Student: The target is a DUF4440 domain-containing protein from Colwelliaceae: MNNAIDDNKSTPQQEILSLLIRWQEGVSAGNVDKICSLYAHDAALWGTFTTKQRITNPAIRTYFEELLTHQACSVHIIENYLRYFDNTAVCSGLYTFLLKDGDNEKSVAARFSITLHCRNGEWLIVEHHSSKC

The starting nanobody, numbered sequentially, is: QVQLVETGGGLVQAGGSLRLSCAASGNISRLRTMGWFRQAPGKQRELVAAIFRNLQAMYADSVKGRFTISRDNTKGSVYLQMNSLKPEDTAVYYCAAYFRISPSDIERYWGRGTQVTVSS

Tutor: Every structure and outcome here is a computer prediction, with no lab measurement behind it.

Student: What do A57V, R100F and S104V do to the nanobody?

Tutor: Predicted affinity is much lower. Originally, CDR3 residues R100 and S104 rest against target L94 and C133, while A57 in CDR2 grazes target L17. The mutant has no reliable placement, so the blame cannot be divided.

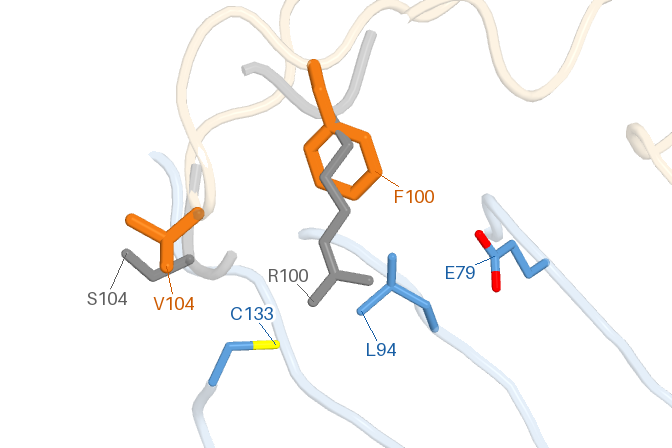
R100F and S104V near target E79, L94 and C133, with old side chains gray, new ones orange and target residues blue. The close-ups each come from a single predicted structure, whose polar contacts are dashed; the text follows the consensus of the predictions, so the two can differ.

Student: What about P103T with S104Y?

Tutor: The pair underperforms badly in silico. Both original CDR3 residues lie by target C133, the proline only just touching it. Removing proline may loosen the loop, but there is no trustworthy bound structure to support that inference.

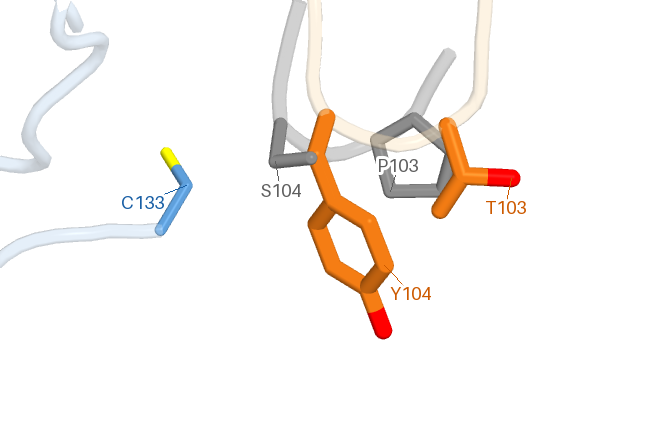
S104Y and P103T beside target C133.

Student: And F52I, M58S and I106F?

Tutor: They are predicted to be very harmful. In the baseline, binder F52 covers target I77, I78 and N80, binder M58 meets target I21 and I77, and binder I106 nestles among target I78, L94, T96 and A109. Reshaping so much hydrophobic contact plausibly spoils the fit, though the mutant's position is uncertain.

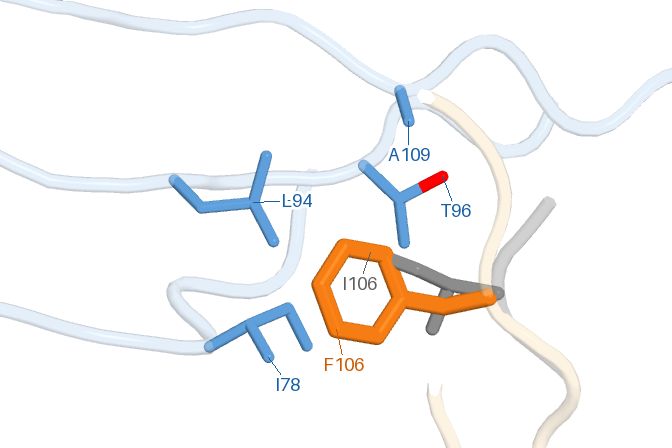
I106F, overlaid on the baseline pose, with target I78, L94, T96 and A109.

Student: How do R32D and S104K fare?

Tutor: Predicted affinity falls steeply, and no convincing complex emerges. R32 in CDR1 forms a salt bridge with target E79, which aspartate would probably repel. The lysine replacing serine beside target C133 could also contribute.

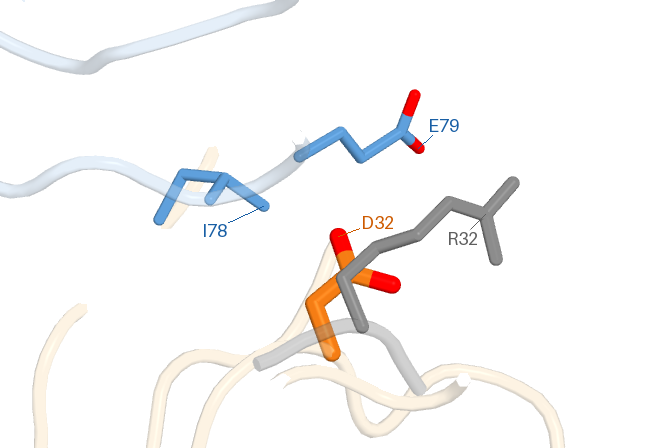
R32D with target I78 and E79.

Student: What happens with S104V and R108K?

Tutor: This mutant also falls far behind in silico. Binder R108 hydrogen-bonds to target H76, and lysine may not reproduce that geometry, while valine removes a hydroxyl near target C133. Without a dependable pose, either could be responsible.

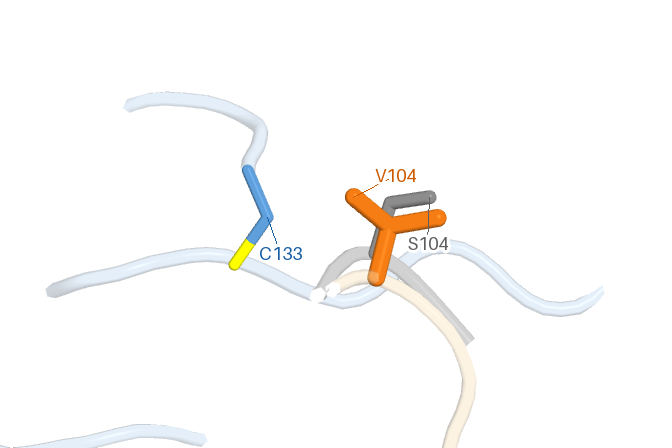
S104V beside target C133.

Student: What does Y59W do alone?

Tutor: It is predicted to be strongly harmful. The CDR2 tyrosine only brushes target I21, whereas tryptophan lies against target Q14, and binder F52 gains contact with target E79. These added contacts do not explain the loss.

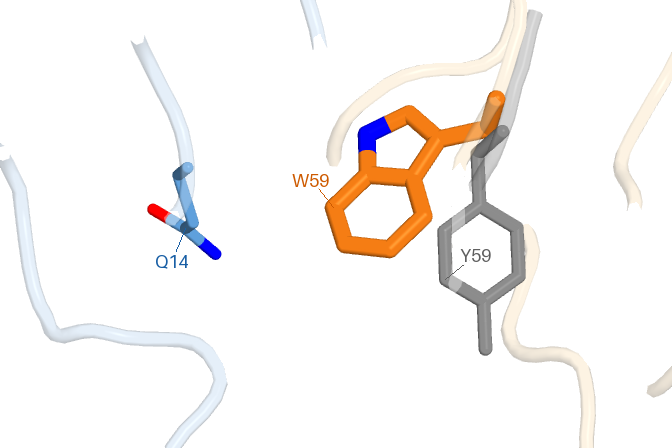
Y59W with target Q14.

Student: And D105H?

Tutor: Predicted affinity is higher, making this the new baseline. The aspartate has no stable target contact, while histidine lightly touches target S107 and A109. Binder S104 gains a backbone-to-backbone hydrogen bond with target A109, and binder Q56 reaches target L17. The benefit may come from CDR3 settling along that target strand.

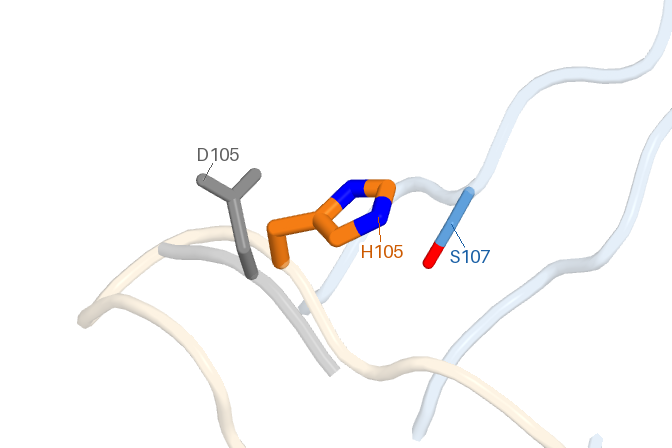
D105H beside target S107.

Student: What follows from T33W, Y59M and R108Y?

Tutor: They underperform severely in silico, leaving the binding mode unresolved. Binder T33 hydrogen-bonds to the backbone of target I77 and I78, a close fit unlikely to suit tryptophan. The mutant also replaces the arginine bonded to target H76 and the tyrosine near target I21, so no single cause is isolated.

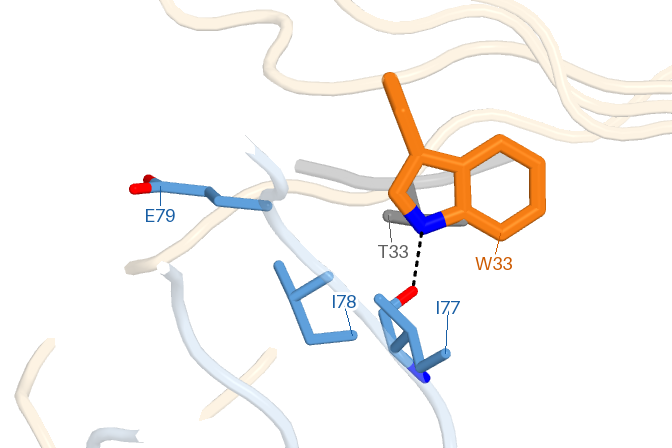
T33W with target I77, I78 and E79.

Student: How about H105Y with R108E?

Tutor: Predicted affinity is lower. Glutamate loses arginine's hydrogen bond to target H76 and merely skims that residue and target L98, while tyrosine grazes target A109. Binder T33 and S104 also lose their bonds to the backbone of target I77 and A109, suggesting a looser grip on the strands.

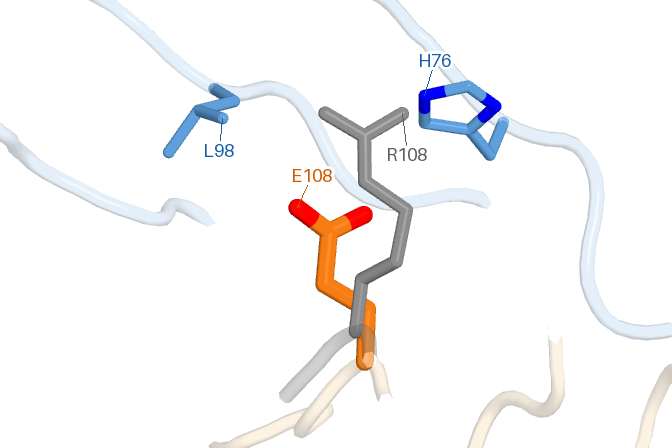
R108E with target H76 and L98.

Student: What do Y98F, P103M and E107K give?

Tutor: Together they are predicted to be helpful, and all join the baseline. Binder F98 keeps tyrosine's packing against target H76 and I78 without its hydrogen bond, so the hydroxyl appears dispensable. Binder M103, like the proline, only brushes target A109 and C133, and position 107 still has no lasting contact. Binder R100 loses its packing against target L94. The contacts leave the gain unexplained.

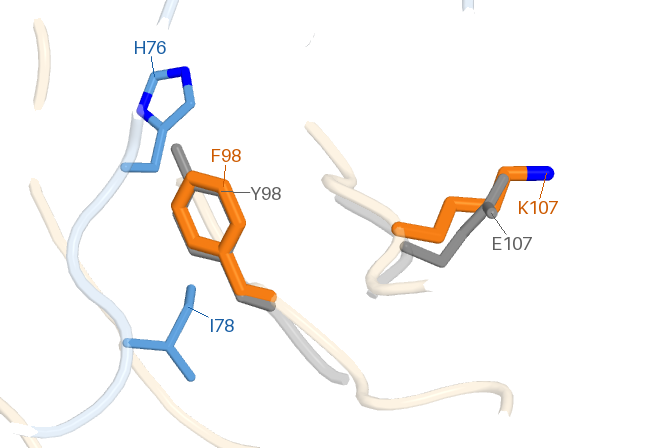
Y98F and E107K, with target H76 and I78.

Student: What about F98I, S104Y and I106F?

Tutor: Predicted affinity is far lower. Binder I98 keeps target I78 but loses H76. Binder F106 loses target T96 and the backbone hydrogen bond to target S107, perhaps because its ring fits poorly. Binder Y104 lies against target C133 but gives up the backbone bond to target A109. Elsewhere, binder Q56 loses its bond to target N80.

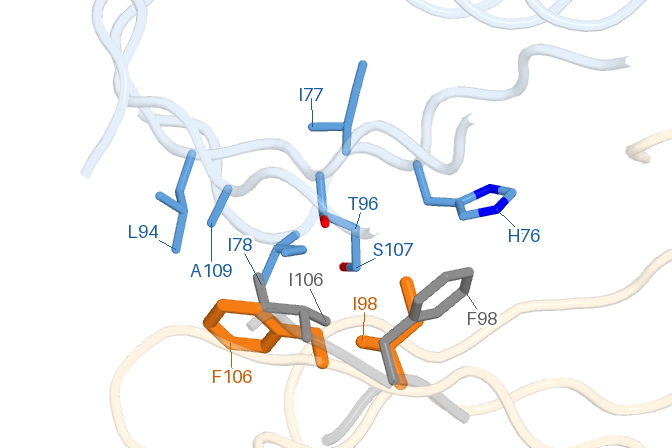
I106F and F98I among target H76, I77, I78, L94, T96, S107 and A109.

Student: And A57G, R100L and I106V?

Tutor: The combination is predicted to be very harmful. Binder V106 retains target I78, T96 and S107 but no longer reaches L94 or A109, so it may underfill that hydrophobic patch. Binder L100 makes no consistent contact, and binder G57 still grazes target L17, though glycine could make CDR2 more flexible.

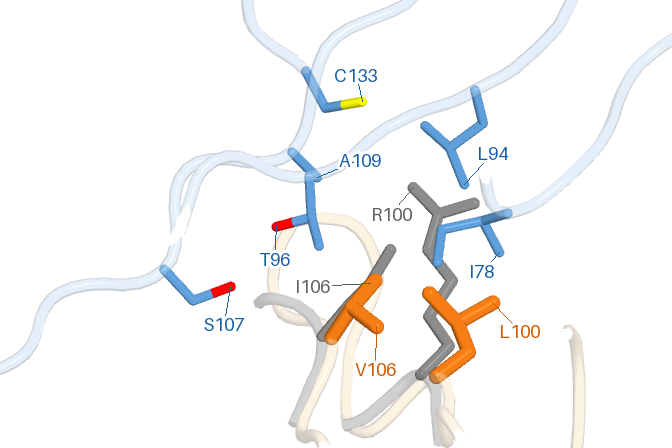
I106V and R100L with target I78, L94, T96, S107, A109 and C133.

Student: How do F52L, Y59R and F98L compare?

Tutor: Predicted affinity is essentially unchanged, so the baseline stays. Binder L52 adds contact with target E79, binder R59 forms a salt bridge with target D7, and binder L98 retains target H76 and I78. Meanwhile, binder T33 lets go of target I78, and binder S104 loses its bond to target A109. Gains and losses may cancel.

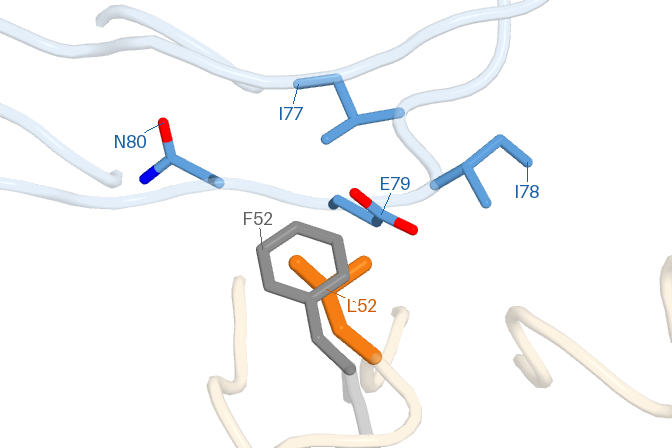
F52L with target I77, I78, E79 and N80.

Student: What happens with T33K, Y59S and S104T?

Tutor: The mutant does much worse in silico and cannot be placed reliably. A long, charged lysine probably cannot copy threonine's close bonding to the backbone of target I77 and I78. The other mutations, near target I21 and A109, may also matter.

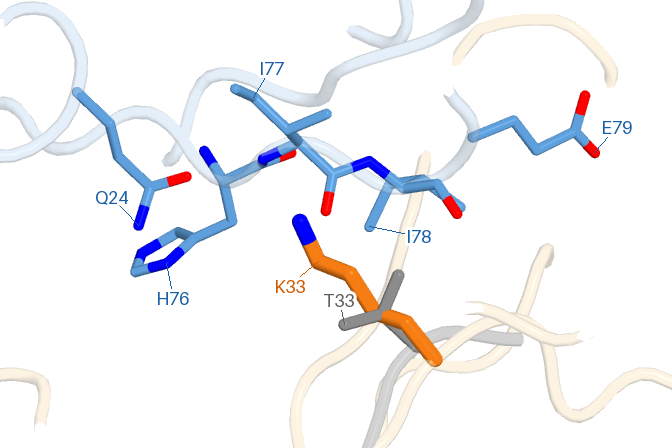
T33K, overlaid on the baseline pose, with target Q24, H76, I77, I78 and E79.

Student: And F52L with S104Y?

Tutor: This pair outperforms the baseline in silico and is kept. Leucine preserves contact with target I77, I78 and N80 and adds E79. Tyrosine leans on target C133 in place of the backbone bond to target A109, and binder I106 also loses contact with that alanine. The new packing may outweigh those losses. Neither mutation appears alone, and both occur in mutants that bring no predicted gain, so context seems important.

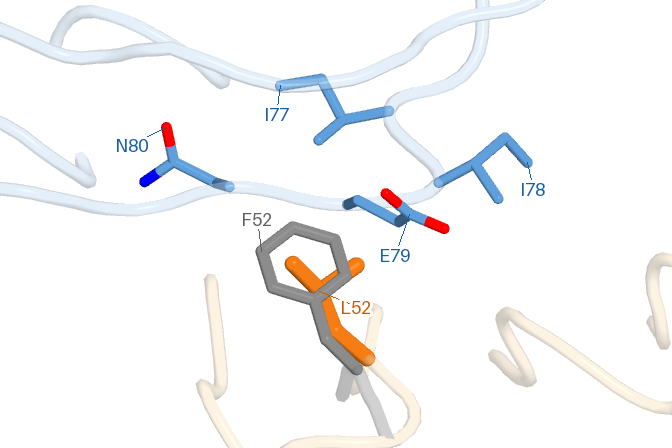
F52L against target I77, I78, E79 and N80.

Student: Which design comes out best overall?

Tutor: The one carrying F52L, Y98F, P103M, S104Y, D105H and E107K, whose predicted affinity is much higher than the starting nanobody's: QVQLVETGGGLVQAGGSLRLSCAASGNISRLRTMGWFRQAPGKQRELVAAILRNLQAMYADSVKGRFTISRDNTKGSVYLQMNSLKPEDTAVYYCAAFFRISMYHIKRYWGRGTQVTVSS

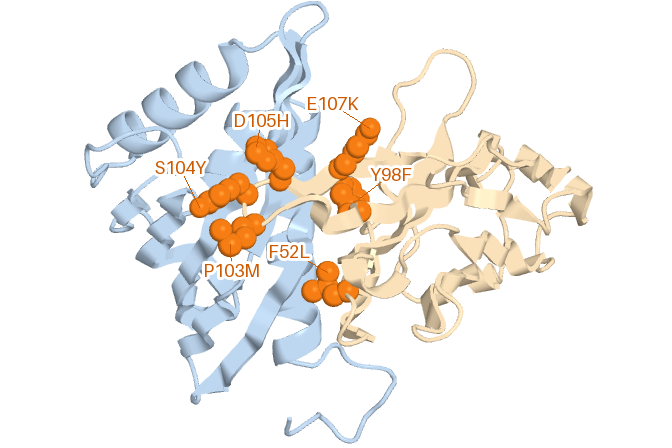
The final complex, with the target pale blue, the binder pale orange and side chains that differ from the start as orange spheres.

Student: What does this target want from a binder?

Tutor: The predictions favor well-fitted hydrophobic side chains around target I78, supported by hydrogen bonds along the strands. On the binder, that means small, polar T33 against the target backbone, isoleucine at 106, leucine or phenylalanine at 52, and a residue such as F98 covering target H76 and I78. Binder R108 bonds to target H76, and binder N54 and Q56 to target N80. Binder L47 and M58 cover target I21 on the helix, where binder D61 and K64 pair with target R22 and S18.

In CDR3, the predictions prefer histidine to aspartate at 105, the only gain traced to a single mutation, and accept tyrosine at 104 in some company. They disfavor tryptophan at binder position 59. With less certainty, because these mutations come in groups, they also argue against enlarging binder T33, resizing I106, reversing the charge of R32 or replacing R108.